# Editing a minibinder against a Penicillium GCR1-like protein

The target is a transcription activator GCR1-like domain-containing protein from Penicillium.

Target sequence: MFVSLPPPDDPPADPPISPPQHPNKHLRKLGAPCSADLPITAAFGFIAQQRGWKQGSKTWKRNWNACMNDEYDRLIGYRAANLATWQELCAKVGLNNSFKSINQCKKALALVHINLVDLLDCWDSDYTPTRFKSKKALAAYTEEKHKFFGRDIAKQDKVLRVLLRKLL

Starting binder: SYAESEDILFSLAQIAVDIYKSGNKEKAEKIAELIADYAKKNGLDPRYDPSFMKKYISAFAEHELEKQ

Backbone model:
């Protein structure tokens, strides 16, 4: 049984008449339309093209990382202490979602090679991110597709440390 | 390269968005189908199918029209 997590912030009960806003804070600031069905990579790719940001440029990388960090915080970030969150994470990567402890979830997740951006991008869909055979295969994919995620070690929670495959 | 193919896809999507905004939604949806075919042929994200591209284009077009 999954615990349904509330959205990070609720709008006022009667918001003014306006177009719906994208739930991702950075994409909202960039003017992306609200759609639960649009992966954040697709919304970002469109915005980047409109703005003339070349993939891999300094401006592209800064905005990309801001979007991905905001998405992580929206979907996972503040809930890292809850077993239900770890079980949901296991389910999202195609693992057993009934582990009895966070430590069991961590051990299982540590053996899986997936791209964190793909995980965030697939979160609200029926798609499961690709599981790679090795760290080397994952690294090659991440480089080829430019699907990097970066966050200072000091700001990483326990979930993020496992997903980035960095231990204490 | 993957990056170049993806950039071309989003450039084509902008063209379809502009056509949609001009009032020719039927033509924009036909182009959405061609964009989805382009994505498949170039090994881009498999989620970029015709239904997705139509939704993508309409979402951006409607959003941009409301900002005007």
């Amino acid at each position: 049984m999954f615990v349904s997590l509330p959205p990070p912030d609720d709008p006022p009960a009667d918001p003014p008449i306006s177009p719906p806003q994208h739930p991702n804070k950075h994409l909202r600031k960039l003017g992306a339309p609200c759609s639960a069905d649009l992966p954040i990579t697709a919304a970002f790719g469109f915005i980047a093209q409109q703005r003339g940001w070349k993939q891999g440029s300094k401006t592209w990388k800064r905005n990309w990382n801001a979007c991905m960090n905001d998405e992580y915080d929206r979907l996972i970030g503040y809930r890292a202490a809850n077993l239900a969150t770890w079980q949901e994470l296991c389910a999202k990567v195609g693992l057993n979602n009934s582990f009895k402890s966070i430590n069991q979830c961590k051990k299982a997740l540590a053996l899986v090679h997936i791209n964190l951006v793909d995980l965030l991008d697939c979160w609200d869909s029926d798609y499961t991110p690709t599981r790679f055979k090795s760290k080397k295969a994952l690294a090659a994919y991440t480089e080829e597709k430019h699907k990097f995620f970066g966050r200072d070690i000091a700001k990483q929670d326990k979930v993020l440390r496992v997903l980035l495959r960095k231990l204490l | 390269s993957y990056a170049e193919s993806e950039d071309i896809l989003f450039s084509l999507a902008q063209i379809a968005v502009d056509i949609y905004k001009s009032g020719n939604k039927e033509k924009a949806e036909k182009i959405a189908e061609l964009i989805a075919d382009y994505a498949k042929k170039n090994g881009l994200d498999p989620r970029y199918d015709p239904s997705f591209m139509k939704k993508y284009i309409s979402a951006f077009a409607e959003h941009e029209l409301e900002k005007q």

All structures and binding outcomes here are computed predictions, not measurements.

## Round 1

Binder R47 forms a salt bridge and a backbone hydrogen bond with target D121 and touches P39 and Y127. Binder F60 nestles among target P33, L38, A43 and F46, while binder E66 meets target P19. What does R47->K + F60->V + E66->H do?

Result: Predicted affinity falls sharply, and the starting design remains the running best. The binder has no reliable placement, so no single edit can be blamed.

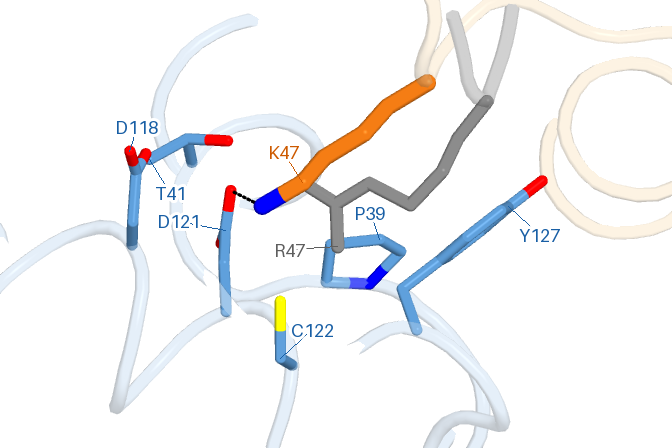
R47->K near target P39, D121 and Y127, with the old side chain gray, the new one orange and target residues blue. In every panel, a dashed line is a polar contact in that particular model; the description keeps to bonds found in a majority of the models.

## Round 2

Binder E64, in helix 3, hydrogen-bonds to target Q50. What follows when E64->Q removes its charge?

Result: Predicted affinity is about unchanged, and the edit is not kept. Q64 only grazes target Q50. Among other shifts, binder F60 gains target A32 and I47, while binder Q14 and V17 lose target F46. These changes may offset one another.

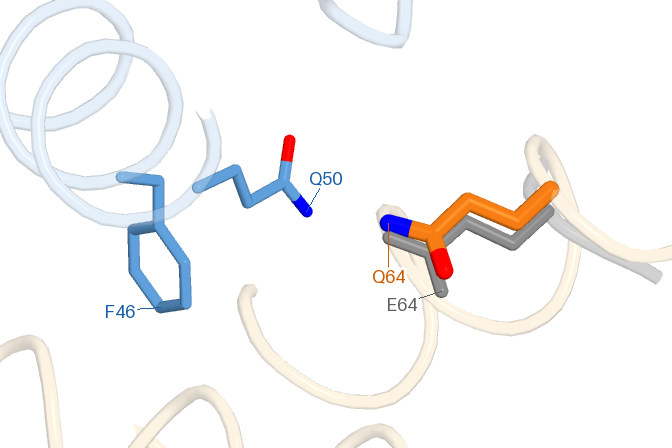
E64->Q beside target F46 and Q50.

## Round 3

Binder F60 reaches from helix 3 into the nonpolar patch of target P33, L38, A43 and F46. How does F60->P fare?

Result: The predicted loss is large, with no dependable binding pose, so F60 stays. Proline removes the aromatic ring and lacks the backbone NH used in helical hydrogen bonds. Either could contribute.

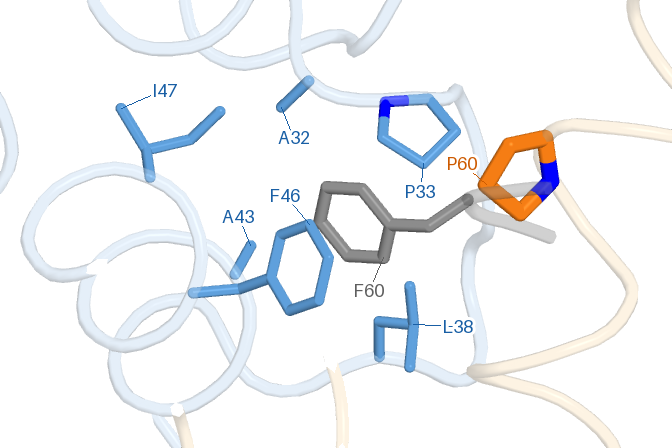
F60->P laid onto the earlier design's pose, near target P33, L38, A43 and F46.

## Round 4

Binder K55, in helix 3, lies against target D37 and forms a salt bridge with it. What is the effect of K55->Y?

Result: The variant is predicted to bind far more weakly and is dropped. Its position on the target is uncertain, but a likely cause is that neutral tyrosine cannot replace lysine's charge pairing with aspartate.

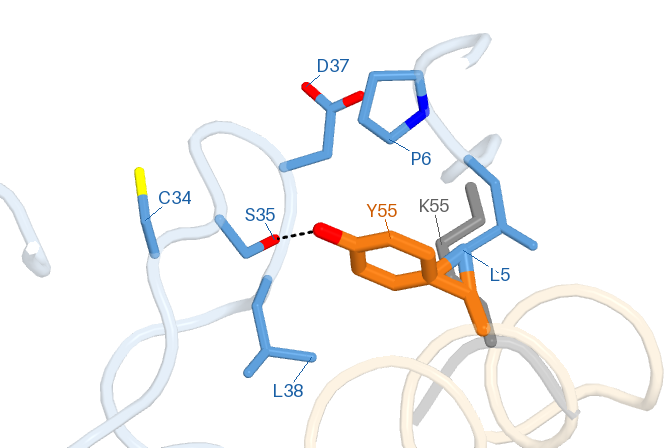
K55->Y near target S35, D37 and L38.

## Round 5

Binder V17, in helix 1, touches target F46, and binder K55 pairs with target D37. Binder H63, in helix 3, hydrogen-bonds to the target G31 backbone and contacts A32 and P33. What comes of V17->L + K55->Y + H63->M?

Result: Predicted affinity decreases steeply, no convincing complex emerges, and the running best stands. K55->Y was very costly alone, so this round says little about the other two edits.

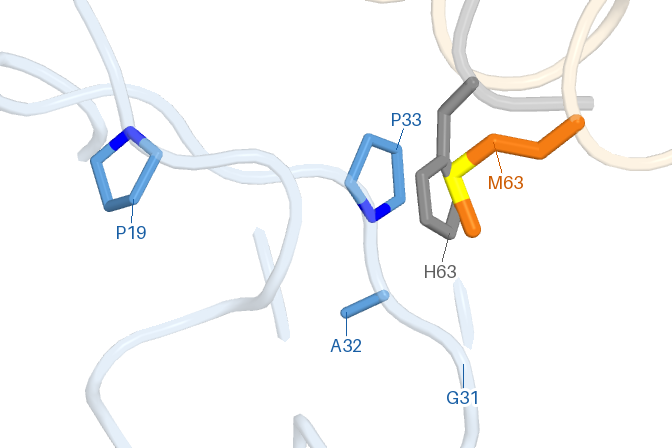
H63->M near target G31, A32 and P33.

## Round 6

Binder F10, in helix 1, lies across target A42, G45, F46 and Q49. Binder loop residue P46 has no steady contact, and binder F60 meets target P33, L38, A43 and F46. How does F10->I + P46->E + F60->Q compare with the running best?

Result: It brings a large predicted loss, cannot be placed with confidence, and is discarded. Removing both aromatic rings plausibly strips away nonpolar packing, although the edits are not separated here.

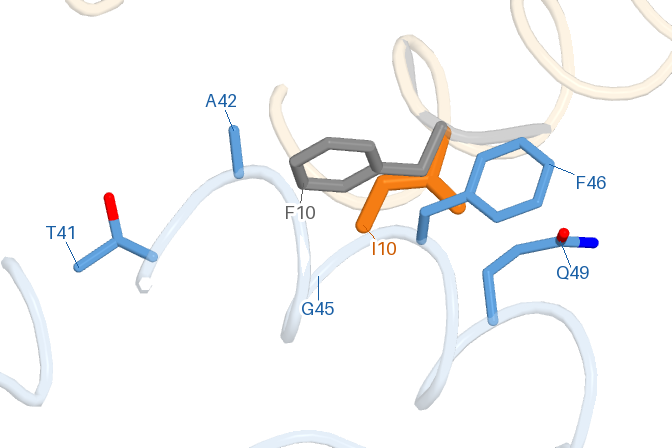
F10->I laid onto the earlier design's pose, near target A42, G45, F46 and Q49.

## Round 7

The ring of binder F10 covers A42, G45, F46 and Q49 on a target helix. What happens with F10->V alone?

Result: Predicted affinity falls a long way, leaving no trustworthy pose, and F10 is retained. Alanine and glycine leave room on a helix surface for a broad ring, and short, branched valine probably cannot fill that space.

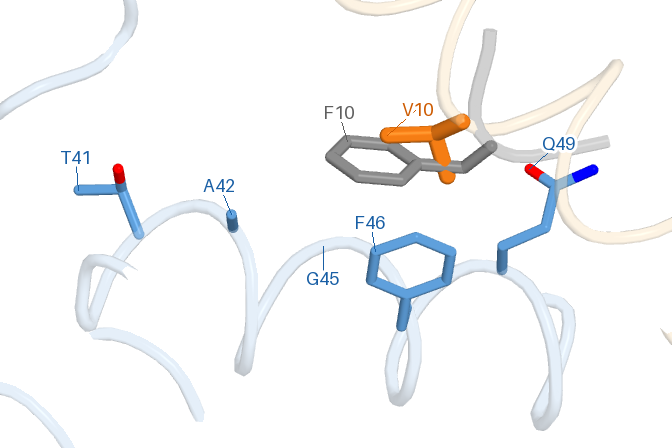
F10->V facing target A42, G45, F46 and Q49.

## Round 8

From a binder loop, R47 touches target P39 and Y127 and engages both the charge and the backbone of target D121. What does R47->T change?

Result: The binder is predicted to bind much more weakly, so R47 stays. No clear binding mode appears. Threonine is short and uncharged, and presumably supplies neither arginine's reach nor its salt bridge.

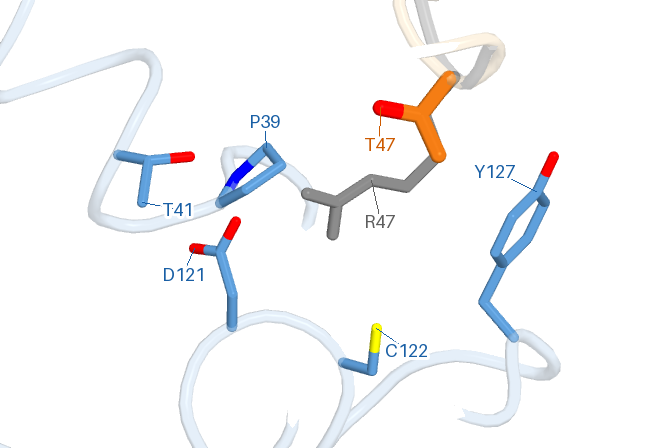
R47->T laid onto the earlier design's pose, near target P39, D121 and Y127.

## Round 9

Binder F60 contacts target P33, L38, A43 and F46. How does the nonpolar exchange F60->L turn out?

Result: Predicted affinity decreases greatly, the pose is unresolved, and the edit is rejected. Leucine is hydrophobic and suits helices, so the patch seems to need the size or flat shape of phenylalanine as well.

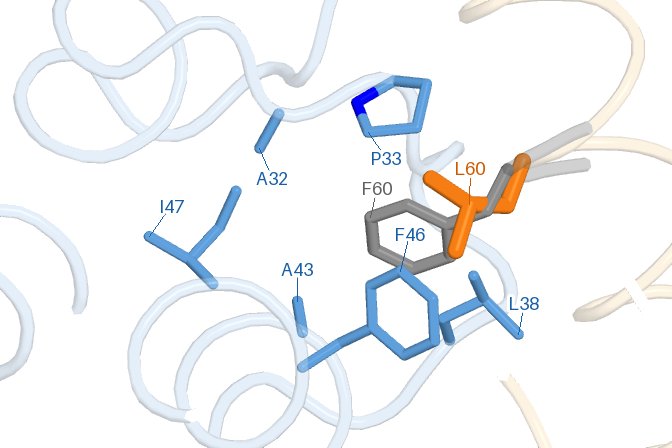
F60->L among target P33, L38, A43 and F46.

## Round 10

Binder R47 engages target P39, D121 and Y127. In helix 3, binder A59 touches target P33, and binder E66 touches target P19. What is the outcome of R47->H + A59->I + E66->K?

Result: Predicted affinity falls, and the running best is unchanged. H47 keeps only target P39, K66 has no steady partner, and I59 reaches target F2, P33 and L38. Binder helix 1 gains target Q55 but loses contacts with target F46 and Q50.

Losing the bonds to target D121 may outweigh the additions, which include a salt bridge from binder D45 to target K147, but no edit is isolated.

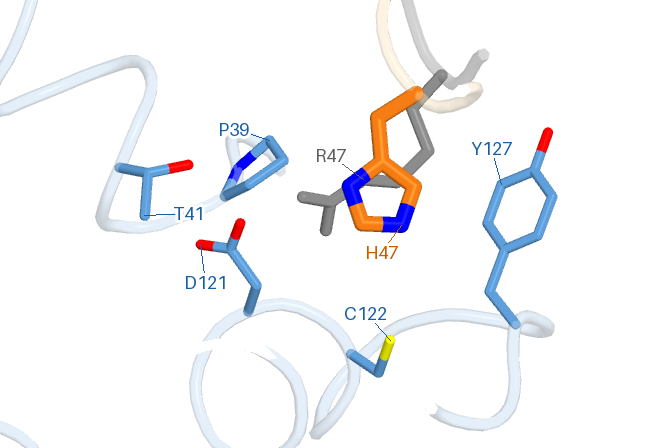
R47->H near target P39, D121 and Y127.

## Round 11

Binder F10 rests against target A42, G45, F46 and Q49. How does the design respond to F10->K?

Result: A large predicted loss follows, with no settled placement, and F10 remains. A flexible, charged lysine is probably a poor substitute for a rigid ring on this mostly nonpolar surface.

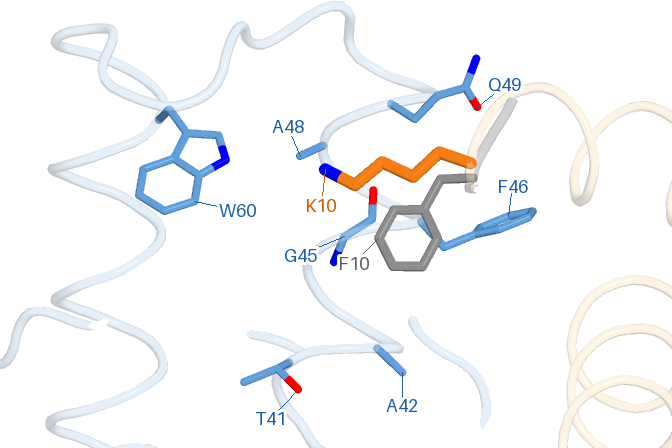
F10->K laid onto the earlier design's pose, near target A42, G45, F46 and Q49.

## Round 12

Binder Y2, at the start of helix 1, leans against target K145. What does Y2->A do?

Result: Predicted affinity falls steeply, so Y2 is kept. The model gives no firm pose to inspect. An aromatic ring can lie along lysine's hydrocarbon chain, and alanine is probably too small to do the same.

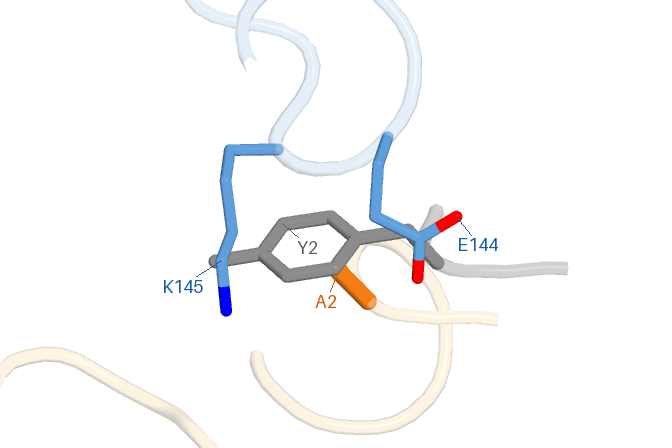
Y2->A beside target E144 and K145.

## Round 13

Binder Y2 meets target K145, binder F10 covers target A42, G45, F46 and Q49, and binder A59 touches target P33. What follows from Y2->Q + F10->Y + A59->F?

Result: This combination is predicted to bind far more weakly, lacks a reliable pose, and is set aside. The ring lost at position 2, the hydroxyl added at 10 or the bulk added at 59 could each be responsible.

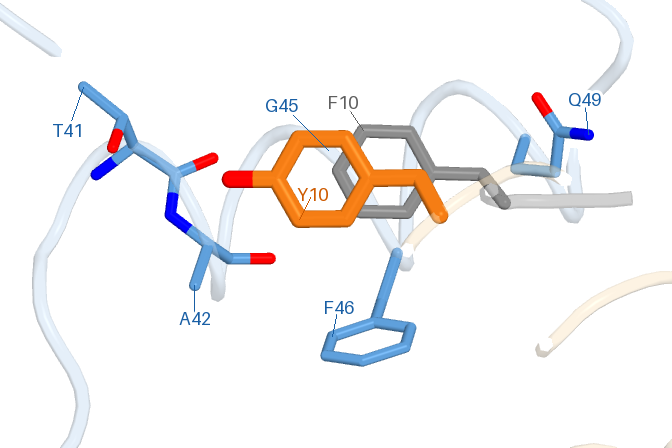
F10->Y facing target A42, G45, F46 and Q49.

## Round 14

The ring of binder Y2 contacts target K145. How does Y2->N, which puts a small amide there, fare?

Result: Predicted affinity decreases sharply, and the edit is not kept. N2 still touches target K145. Binder Y56 gains target A43 and binder F60 gains target I47, while binder H63 loses target A32. These contacts do not explain so large a loss.

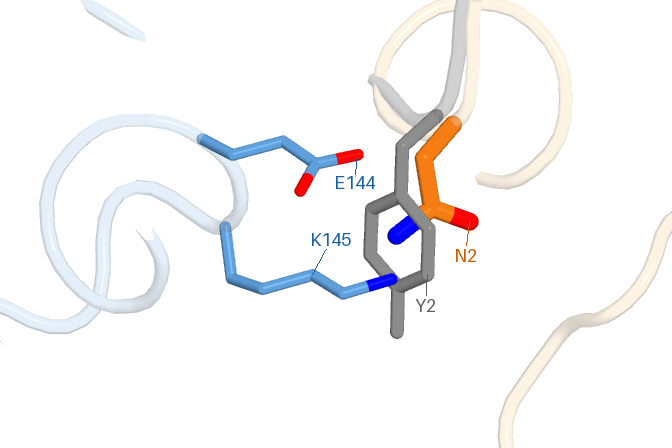
Y2->N beside target E144 and K145.

## Round 15

Binder H63 hydrogen-bonds to the backbone of target G31 and lies against A32 and P33 in the same target loop. What is the effect of H63->V?

Result: Predicted affinity holds roughly steady, and the starting design is still the running best. V63 retains only target P33, while binder F60 picks up target I47. Histidine's ring and hydrogen bond appear to be replaceable.

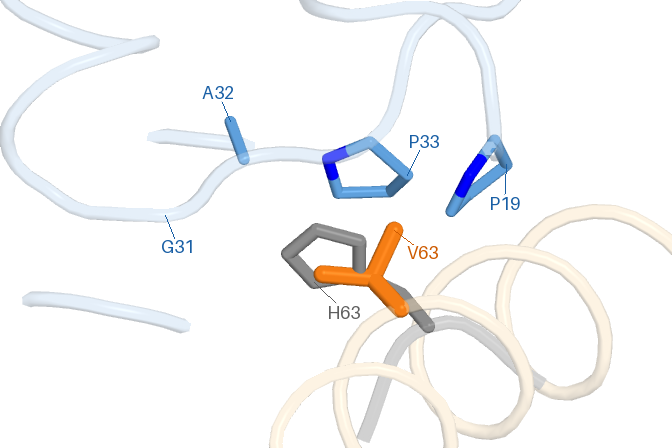
H63->V near target G31, A32 and P33.

## Round 16

Binder H63 touches target A32 and P33 and bonds to the backbone of G31. What happens with H63->N?

Result: Predicted affinity rises sharply, and this variant becomes the running best. N63 keeps the hydrogen bond to target G31 and the contact with P33. Binder K67 now also bonds to the target G31 backbone, although binder F10 loses target A42.

A compact amide may preserve the polar contact while letting K67 approach. That would fit valine, which is also small but cannot form the side-chain bond and brings no predicted gain.

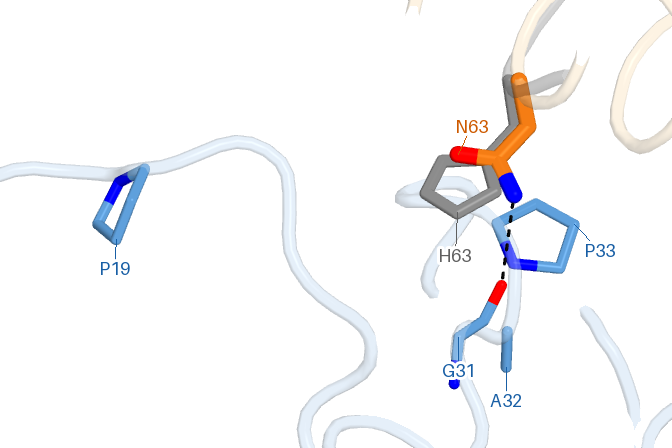
H63->N near target G31, A32 and P33.

## Round 17

In the running best, now carrying N63, binder Y2 still lies against target K145. What does introducing a negative charge with Y2->D do?

Result: The predicted loss is large, and Y2 stays. D2 forms a salt bridge with target K145 but also sits near the negative target E144. Elsewhere the binder gains contacts with target A42 and Q49, while its F60 loses target A43.

Repulsion may contribute, but alanine and asparagine also bring large predicted losses here, so the missing tyrosine ring is the simpler shared explanation.

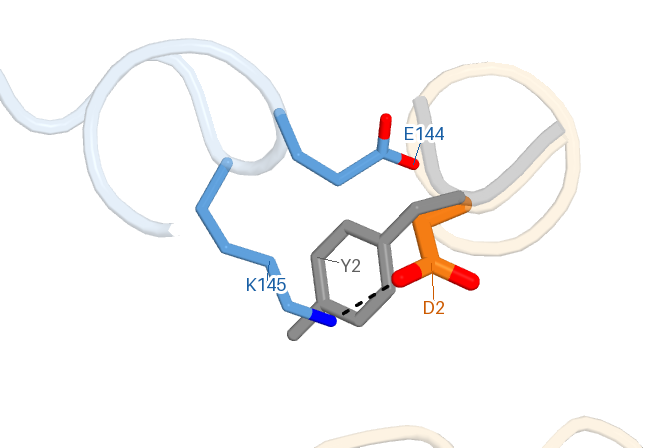
Y2->D beside target E144 and K145.

## Round 18

Binder K30 and L34, in helix 2, have no steady contact with the target, while binder A59 touches target P33. How does K30->E + L34->I + A59->I compare with the running best?

Result: The variant is predicted to bind more tightly, and all three edits join N63 in the running best. I59 touches target P33 and S35, while E30 and I34 make no lasting target contact. Binder A3, F10 and K55 gain packing with target Q55, A42 and D37, respectively.

Isoleucine may cover the target loop more fully than alanine. Still, A59->I is never tested alone and also appears in the predicted loss of round 10, and the helix 2 edits could act indirectly.

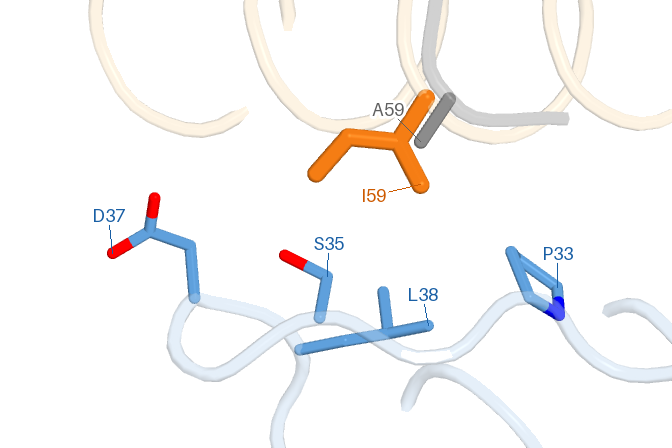
A59->I near target P33, S35, D37 and L38.

## Round 19

Binder S11, in helix 1, grazes target Q49, and binder loop residue Y48 rests on target A42. Binder Y56, in helix 3, contacts target L38, A42 and F46 and hydrogen-bonds to the A42 backbone. What comes of S11->Q + Y48->L + Y56->W?

Result: Predicted affinity falls far, and none of the edits is kept. Q11 only brushes target Q49, and L48 scarcely reaches target A42. W56 keeps tyrosine's packing partners but loses the hydrogen bond, and binder A3 and E6 let go of target Q55. The missing hydroxyl at 56 and thinner packing at 48 are plausible causes that this round cannot separate.

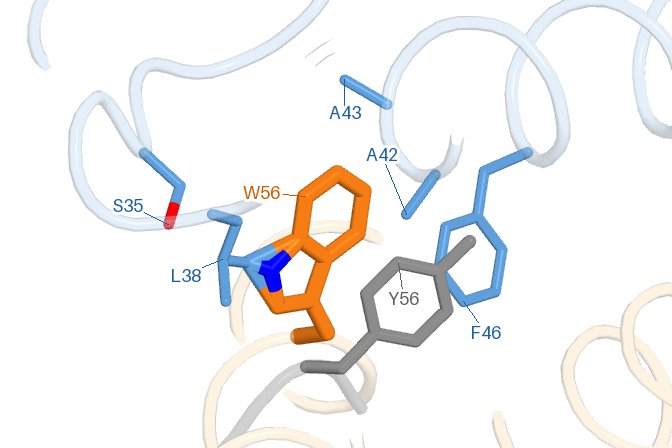
Y56->W near target L38, A42 and F46.

## The overall best design

The design from round 18 is the best overall. It carries K30->E + L34->I + A59->I + H63->N and is predicted to bind far more tightly than the start, with a confidently modelled interface.

Final binder: SYAESEDILFSLAQIAVDIYKSGNKEKAEEIAEIIADYAKKNGLDPRYDPSFMKKYISIFAENELEKQ

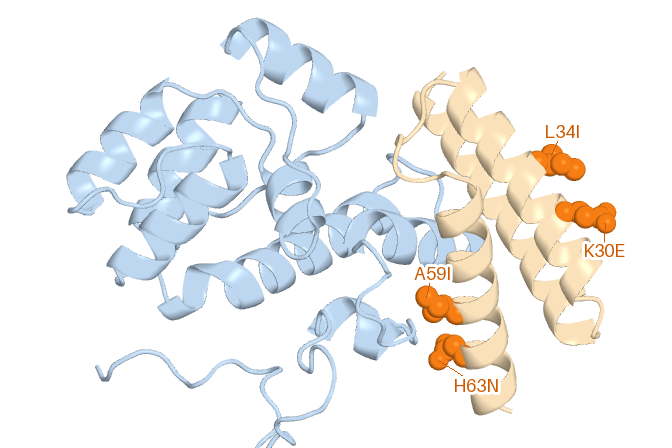
The final complex, with the target pale blue, the binder pale orange and side chains that differ from the start as orange spheres.

## What this target wants from a binder

The predictions favor aromatic side chains over the nonpolar surface formed by target P33, L38, A42, A43, G45 and F46. Phenylalanine at binder positions 10 and 60 has the clearest support. Binder Y48 and Y56 share that surface, though they are only edited together.

Around this core, the predictions favor binder Y2 against target K145, and positive side chains at binder R47 and K55 to pair with target D121 and D37. Near target G31, they favor a small amide, N63, the only single edit with a predicted gain. Binder I59 is favored in combination with E30 and I34.

The edits to avoid, by these predictions, are those that remove the rings at binder positions 2, 10 and 60, even for another nonpolar side chain, or give up the charges at 47 and 55.